The target is a bacterial KfrA N-terminal DNA-binding domain-containing protein.

Target sequence: MLRGKQLDEVIEQELQMMLVEGFEKSPISHKALHSRLTAKGYISGGLSTLSSVERKKLISLYVSEQISPLHLKTKEQQLYVNRKTRQALTDTNKNLRTQIDDLESQLNQNTETLINIIEEVKLRSNLKVDHLLAPHLLKKYLSQE

Starting binder: MSIAEQFEELKRQLRRAAREVKRLKRMARALPEGEGSREIAEIVRKFKRLLRLAQRIFRRIMRLFKELAAMNS

Backbone model:
């Protein structure tokens, strides 16, 4: 749970992400920002957590930036923003794909470990008739006694 | 529900989670590099939910093991 300056940093990071995602996908509002911060575990209070003068100003700035009727005045400005948005998305995708690989590895290891623990507990506890089908596991179990 | 039935249910939950991991990985690989950040972020969130499920299953296994140990002492 974050407060003060640390919370302000996370608020602005989230607002920047909502800008990158765009108005149609992620329209900025107090309620939407609060929901995102709560879902990520950064806050647990109600909407009043975001109600300070400084935080209201920050949110309003990003709302205005997101819905500005004149986002870009020239083709060069539009190309620049599009390029920067593509760079940010590419970096985010690379980071997220690395996280997926790490999470997949952890989940596979957890699944194998937990299944092995369940099988060992069932084997040792006499909960079932002894009809285990894995000779190498049975051999290992008997040799440990 | 008996202790043995609870262990079998936990195994089914783990195997279901393992299949979901494979499915989510295939979905992530199908997305173009540098595109689909929202979709990839959703996949990351689903992986994190599955990780929390694995942690809950581990805690339940340990509680059931303590019950078995108490019955045998």
């Amino acid at each position: 749970m974050l407060r003060g300056k640390q919370l302000d940093e996370v608020i602005e990071q989230e607002l920047q992400m909502m800008l990158v995602e765009g108005f149609e996908k992620s329209p900025i509002s107090h309620k939407a920002l609060h929901s995102r911060l709560t879902a990520k575990g950064y806050i647990s209070g109600g909407l009043s957590t975001l109600s300070s003068v400084e935080r209201k100003k920050l949110i309003s700035l990003y709302v205005s930036e997101q819905i500005s009727p004149l986002h870009l005045k020239t083709k060069e400005q539009q190309l620049y923003v599009n390029r920067k948005t593509r760079q940010a998305l590419t970096d985010t995708n690379k980071n997220l794909r690395t996280q997926i690989d790490d999470l997949e590895s952890q989940l596979n290891q957890n699944t194998e470990t937990l299944i092995n623990i369940i099988e060992e507990v069932k084997l040792r506890s006499n909960l079932k008739v002894d009809h285990l089908l894995a000779p190498h596991l049975l051999k290992k179990y008997l040799s440990q006694e | 529900m008996s202790i043995a039935e609870q262990f079998e249910e936990l195994k089914r939950q783990l195997r279901r989670a393992a299949r979901e991991v494979k499915r989510l990985k295939r979905m992530a690989r199908a997305l173009p590099e540098g595109e689909g950040s929202r979709e990839i972020a959703e996949i990351v969130r689903k992986f994190k939910r599955l990780l929390r499920l694995a942690q809950r299953i581990f805690r339940r296994i340990m509680r059931l093991f303590k019950e078995l140990a108490a019955m045998n002492s």

All structures and outcomes described here are model predictions, not laboratory measurements.

The first candidate puts glutamine in place of Glu33 in the binder's loop, and it ranks about level with the starting design. Neither settles into a reliable pose on the target, so there are no contacts to compare. The starting design remains the template, the best design so far, on which each candidate is built and against which it is judged.

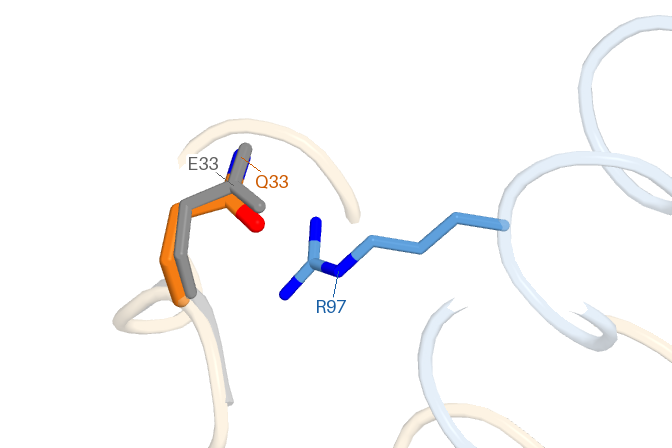
Glutamine in place of Glu33 near target Arg97, with the old binder laid onto the new pose, the old side chain gray, the new one orange and the target residue blue. Each close-up shows one of several predicted models, with close polar atoms joined by dashes; only those that persist from model to model count as bonds in the text.

Glutamate in place of Leu31 in the loop, together with tryptophan in place of Phe47 in the binder's second helix, gives a poorer predicted binder. The pose is still uncertain, so contacts cannot explain the decline, and neither replacement can be blamed individually. Both are dropped.

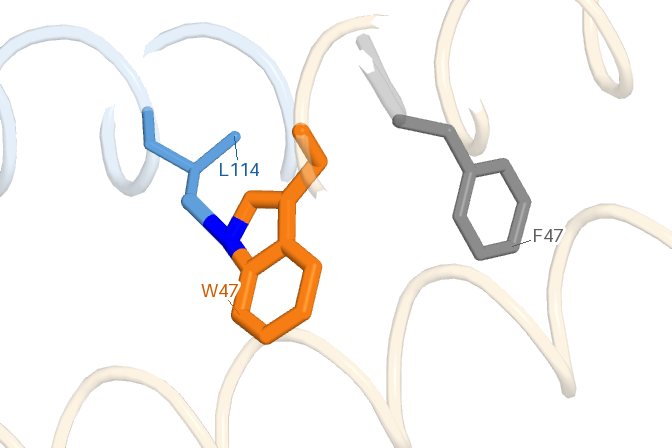
Tryptophan in place of Phe47 near target Leu114, with the old binder laid onto the new pose.

With asparagine in place of Ser37, early in the second helix, predicted affinity increases sharply. The binder now has a well-defined pose, in which Asn37 hydrogen-bonds to the backbone of target Leu89 and to target Asn93, against which it also packs. An amide reaches farther than serine's hydroxyl and offers separate donor and acceptor groups, which plausibly lets it fix this end of the binder on the target helix. This candidate becomes the template.

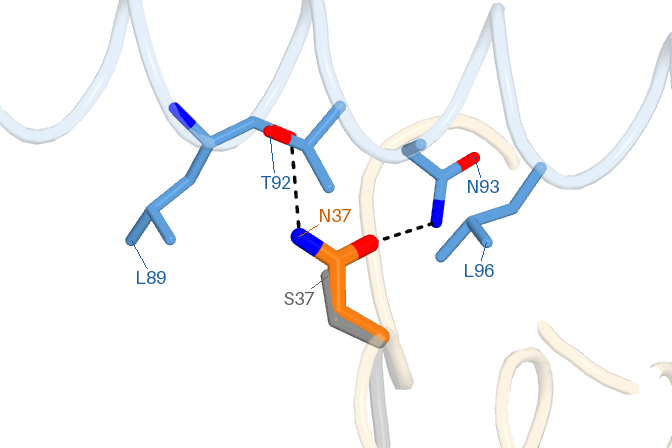
Asparagine in place of Ser37, overlaid in the new pose, with target Leu89, Thr92, Asn93 and Leu96.

Methionine in place of Phe58, farther along the second helix, leaves predicted affinity essentially unchanged. Both side chains rest against target Leu114, suggesting that this hydrophobic contact does not require an aromatic ring. The template keeps phenylalanine.

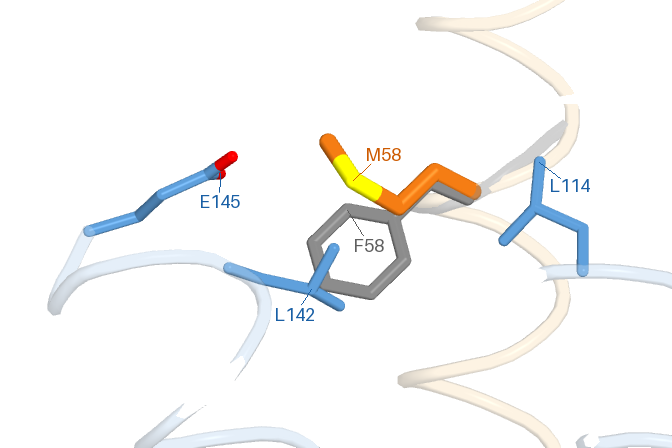
Methionine in place of Phe58, overlaid in the new pose, with target Leu114, Leu142 and Glu145.

A candidate with tryptophan in place of Arg15, in the binder's first helix, ranks about the same. Arginine only grazes target Ile115, and the large indole does no more, so its hydrophobic surface seems to go unused. Arg15 stays.

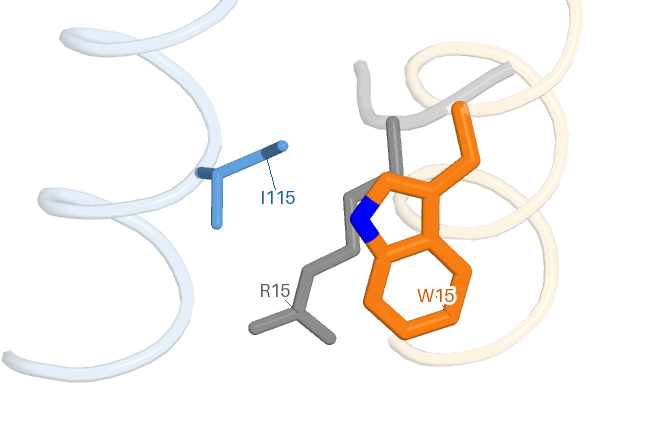
Tryptophan in place of Arg15, beside target Ile115.

Glutamate in place of Lys11, also in the first helix, is predicted to bind about as well as the template. Lysine forms a salt bridge with target Glu119 but sits near the like charge of target Lys122. Glutamate reverses the arrangement, pairing with Lys122 while lying close to Glu119, so attraction and repulsion probably offset each other either way. Position 11 keeps its packing against target Ile118 and gives up target Ile115, which binder Arg15 takes over. Binder Phe65 also gains contact with target Ile117 and Leu133, with no net benefit. Lys11 is retained.

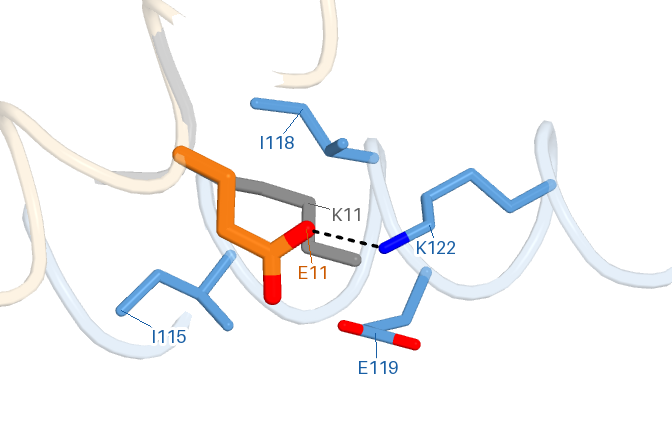
Glutamate in place of Lys11, overlaid in the new pose, with target Ile115, Ile118, Glu119 and Lys122.

The next candidate combines tyrosine in place of Ala18 in the first helix with tryptophan in place of Ile61 in the second, and it ranks far worse. In the template, Ala18 lightly brushes target Thr111, while Ile61 fits against target Leu114 and Ile118. With the two aromatic side chains, no dependable pose remains. Crowding at the interface is a likely cause, though either replacement could be responsible. Neither is kept.

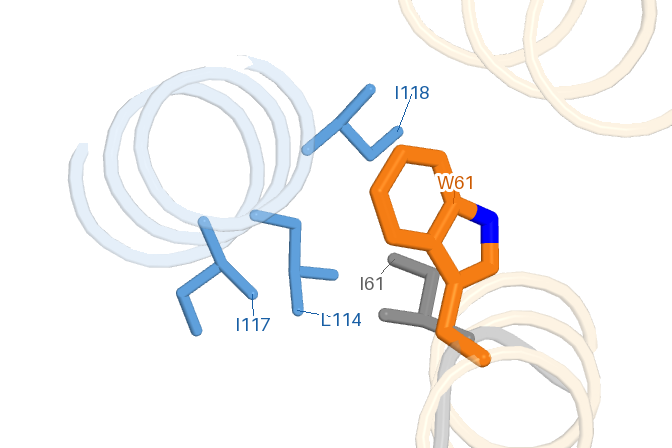
Tryptophan in place of Ile61, with the variant laid onto the earlier pose beside target Leu114, Ile117 and Ile118.

Glycine in place of Ala4 makes no appreciable difference to the ranking. This position near the start of the first helix has no consistent contact with the target, with or without its methyl group. The template is unchanged.

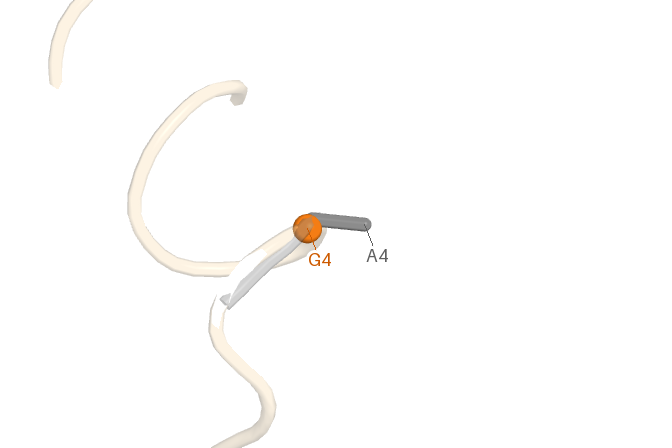
Glycine in place of Ala4, overlaid in the new pose, with no target residue close enough to draw.

With arginine in place of the neighbouring Ile3, predicted affinity holds steady. Neither side chain engages the target persistently, which may be why so large a change in chemistry matters so little. Ile3 stays.

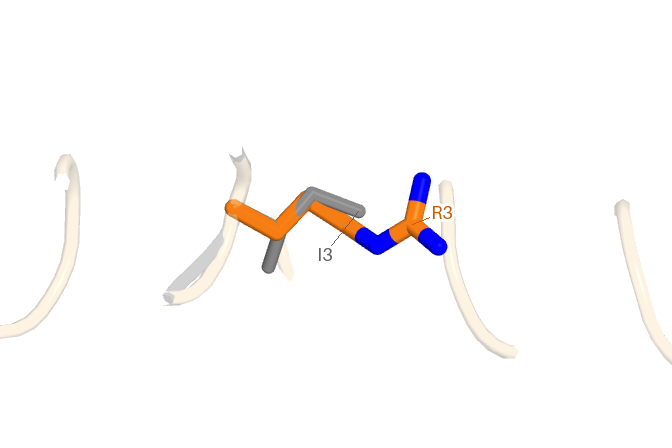
Arginine in place of Ile3, overlaid in the new pose, with no target residue in range.

Isoleucine in place of Phe65, late in the second helix, makes a better predicted binder. Both residues pack against target Val121, so the contacts alone do not explain the gain. A compact, branched side chain may simply sit more comfortably against valine than a broad ring does. The template now carries Asn37 and Ile65.

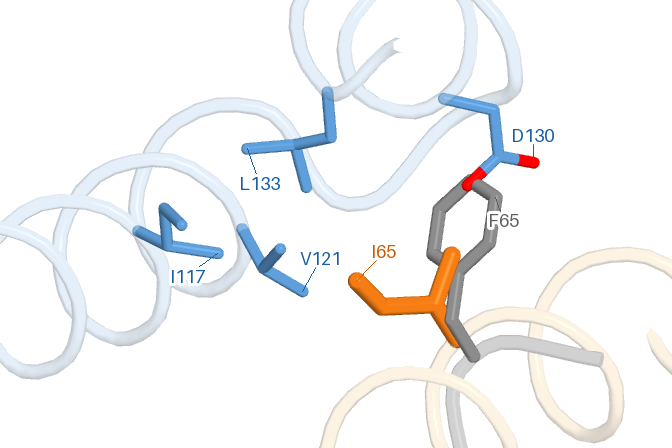
Isoleucine in place of Phe65, overlaid in the new pose, with target Ile117, Val121, Asp130 and Leu133.

Two loop replacements, glutamine in place of Leu31 and proline in place of Glu33, together rank level with the template. Position 31 still hydrogen-bonds to target Arg97 through its own backbone, and position 33 still only skims target Asn93 and Arg97. Binder Ala41 picks up a contact with target Leu96. These loop side chains appear to contribute little, and neither replacement is carried forward.

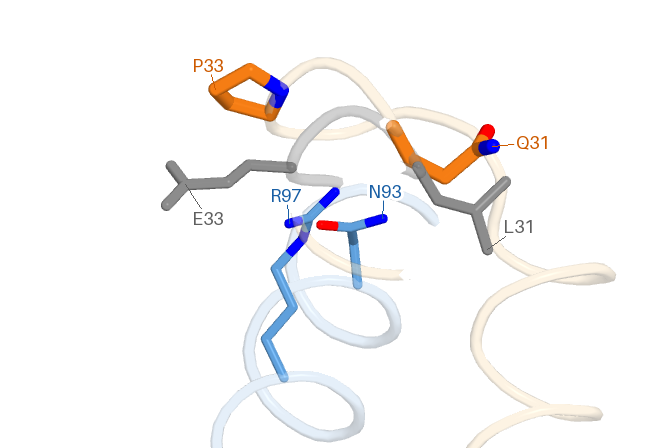
Glutamine in place of Leu31 and proline in place of Glu33, with target Asn93 and Arg97.

With leucine in place of Ile40 and glutamine in place of Ala54, both in the second helix, the candidate is predicted to bind better. Leu40 keeps isoleucine's contacts with target Leu96 and Arg97 and also reaches target Ile100. Ala54 scarcely met target Leu114, whereas Gln54 lies against target Leu107, Asn110 and Leu114, and hydrogen-bonds to Asn110, Thr111 and the backbone of Leu107. Glutamine seems suited to this mixed patch, offering methylene groups to the leucines and an amide to the polar groups.

Elsewhere, binder Ala28 gains packing against target Ile100, as do binder Asn37 and Ala41 against target Leu96. Binder Leu14 loses its contact with target Thr111, and binder Val21 loses its contact with target Glu104. The improvement cannot be assigned to either replacement alone, and both join the template.

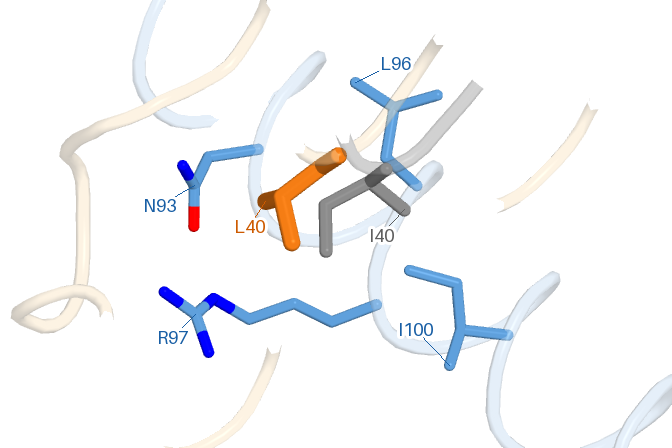
Leucine in place of Ile40, with target Asn93, Leu96, Arg97 and Ile100.

When glutamate is put in place of both Lys25 in the first helix and Ala69 in the second, predicted affinity decreases steeply. Lys25 forms salt bridges with target Asp101 and Glu104 and packs against the latter. Glu25 holds no stable contact, and the binder adopts a different pose. Position 69 has no lasting target contact in either design, so repulsion between Glu25 and the acidic pair is the likelier explanation, although the replacements are not tested separately. Both are discarded.

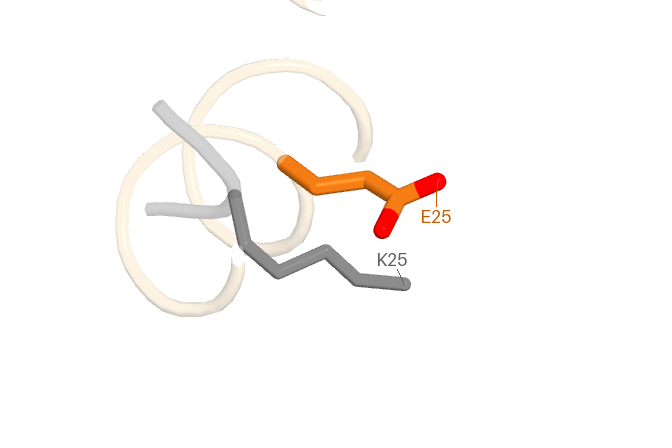
Glutamate in place of Lys25, overlaid in the new pose, with no target residue near enough to show.

Asparagine in place of Ser73, at the binder's C-terminus, ranks about the same. Serine has no regular partner on the target, and asparagine makes only a glancing contact with target Lys128. The template keeps serine.

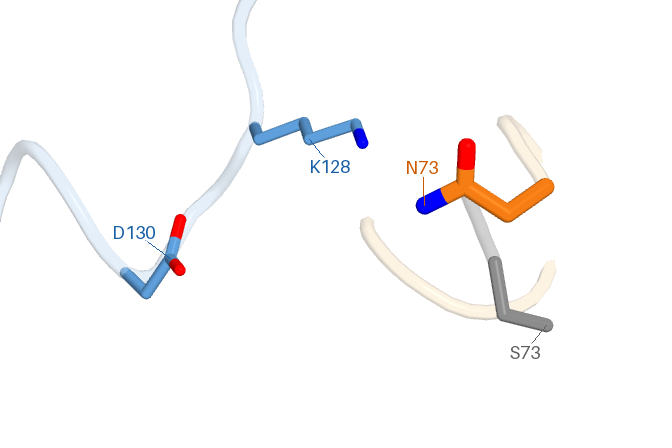
Asparagine in place of Ser73, with target Lys128 and Asp130.

Histidine in place of Gly34, in the loop, gives a comparable predicted binder. Glycine's backbone hydrogen bond to target Asn93 gives way to faint contacts with target Thr90 and Asn93. That bond seems dispensable, perhaps because the template has other links to Asn93. Gly34 remains.

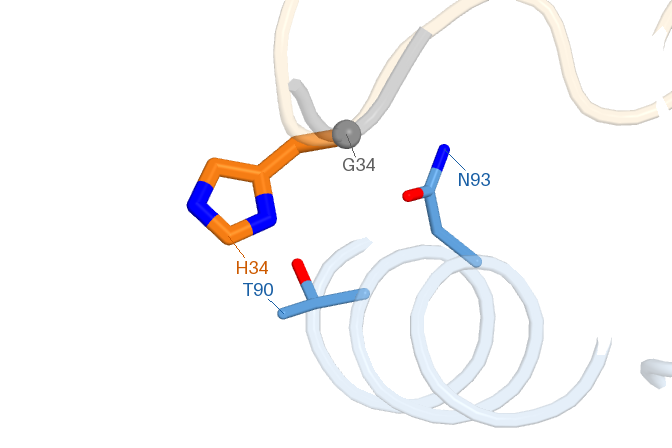
Histidine in place of Gly34, with target Thr90 and Asn93.

A candidate with phenylalanine in place of Leu10, in the first helix, is predicted to bind far worse. Leucine only just reaches target Ile118, whereas phenylalanine presses against target Asn110, Thr113, Leu114 and Ile117. However, the pose shifts, and binder Ile61 loses its packing against target Leu114. The ring appears to win its contacts at the expense of the wider fit, a reminder that more contact at one position need not improve the whole interface. Leu10 is kept.

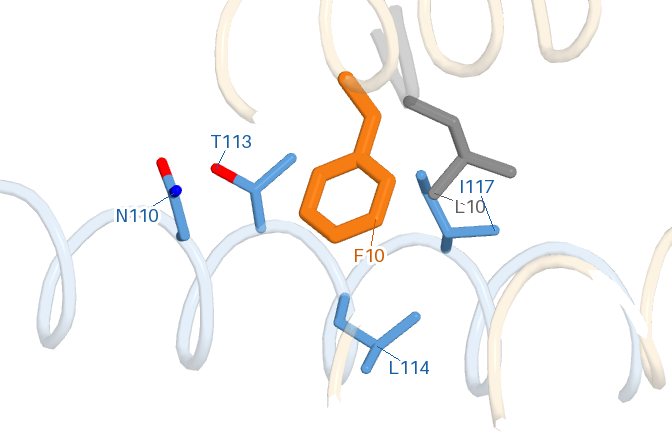
Phenylalanine in place of Leu10, overlaid in the new pose, with target Asn110, Thr113, Leu114 and Ile117.

Alanine in place of Leu31 leaves the ranking much as it was. The hydrogen bond from the loop backbone to target Arg97 survives, as it does with glutamine here, supporting the view that this contact does not need leucine's side chain. The template is unchanged.

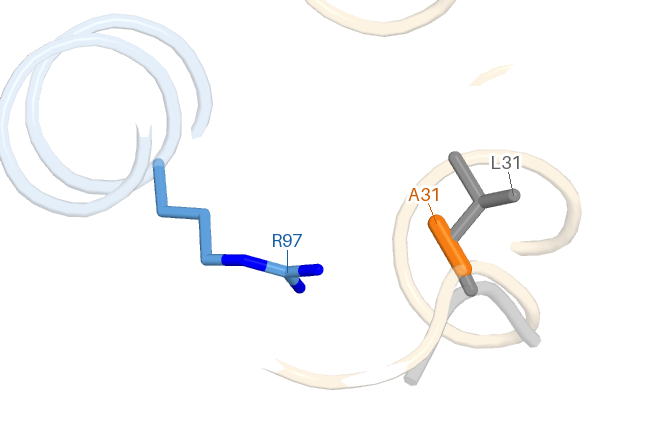
Alanine in place of Leu31, beside target Arg97.

Serine in place of Val44 and asparagine in place of Gln54, both in the second helix, produce a much poorer predicted binder. Valine packs against target Ile100, while the small, polar serine merely grazes target Leu96. Asn54 lies against target Leu103 and Leu107 and hydrogen-bonds to target Gln106 and Asn110, but it lacks glutamine's links to target Thr111, Leu114 and the Leu107 backbone. The overall pose also differs. Lost hydrophobic packing, the shorter reach of the amide, or both may account for the decline. Neither replacement is adopted.

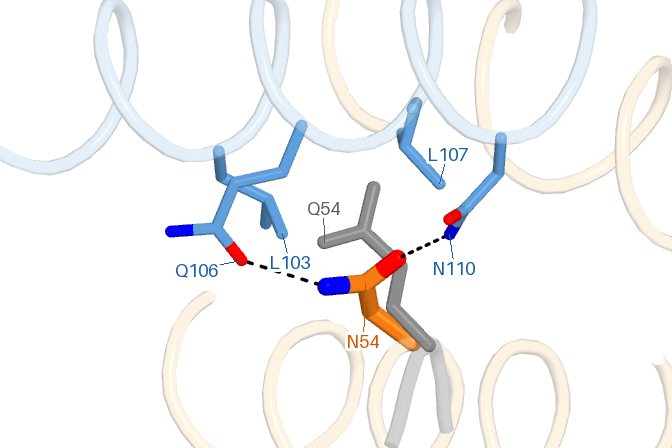
Asparagine in place of Gln54, overlaid in the new pose, with target Leu103, Gln106, Leu107 and Asn110.

With tyrosine in place of Lys25, predicted affinity is about the same. The salt bridges to target Asp101 and Glu104 disappear, but the ring lies against both residues and target Ile100, and tyrosine hydrogen-bonds to Asp101. A positive charge therefore seems optional here, provided that packing and a hydrogen bond make up for it. The template keeps lysine.

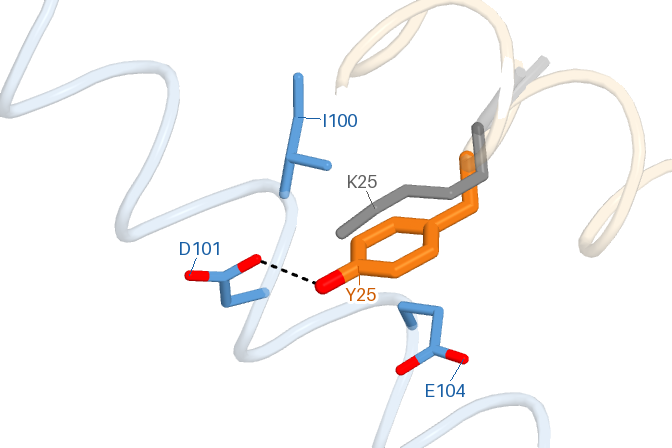
Tyrosine in place of Lys25, with target Ile100, Asp101 and Glu104.

The best design overall has asparagine in place of Ser37, leucine in place of Ile40, glutamine in place of Ala54 and isoleucine in place of Phe65. It ranks far better than the starting design, and its interface is predicted with confidence.

Final binder: MSIAEQFEELKRQLRRAAREVKRLKRMARALPEGEGNRELAEIVRKFKRLLRLQQRIFRRIMRLIKELAAMNS

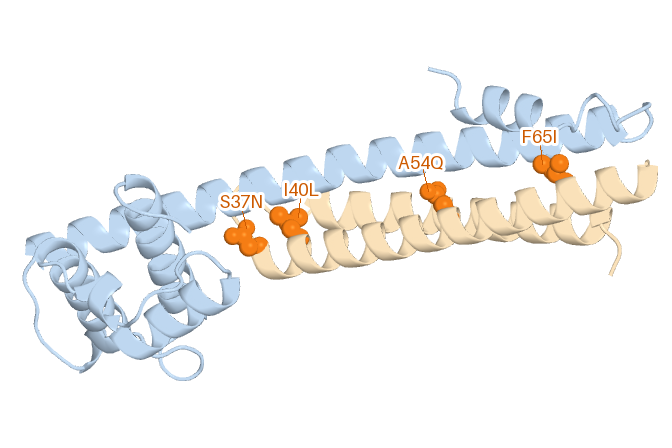
The whole final complex, with the target pale blue, the binder pale orange and the side chains that differ from the start as orange spheres.

For this target, the predictions favor two binder helices that lay hydrophobic side chains along the target's helical surface from Leu96 to Val121. Binder Leu40, Ala41, Ile43, Val44, Phe47 and Leu51 cover the stretch formed by target Leu96, Ile100, Leu103 and Leu107. Binder Phe7, Leu14, Phe58, Ile61 and Ile65 continue over target Leu114, Ile115, Ile118 and Val121. Medium-sized nonpolar residues serve well: isoleucine outranks phenylalanine at binder position 65, and methionine matches it at 58.

The predictions also favor well-placed polar groups along this strip. The clearest case is binder Asn37, bonding to target Asn93 and the backbone of target Leu89. Binder Gln54, favored in combination with Leu40, reaches target Asn110 and Thr111. Opposite target Asp101 and Glu104, binder position 25 accepts lysine or tyrosine, while position 11, between opposite target charges, accepts lysine or glutamate. The loop engages target Asn93 and Arg97 mainly through its backbone and, like the binder's ends, tolerates several replacements without gain.

The main thing to avoid is added aromatic bulk that disturbs the modelled pose, as seen at binder position 10 and with the pair at 18 and 61. Evidence from paired replacements also argues against an acidic residue at 25, and against combining a small polar residue at 44 with a shorter amide at 54.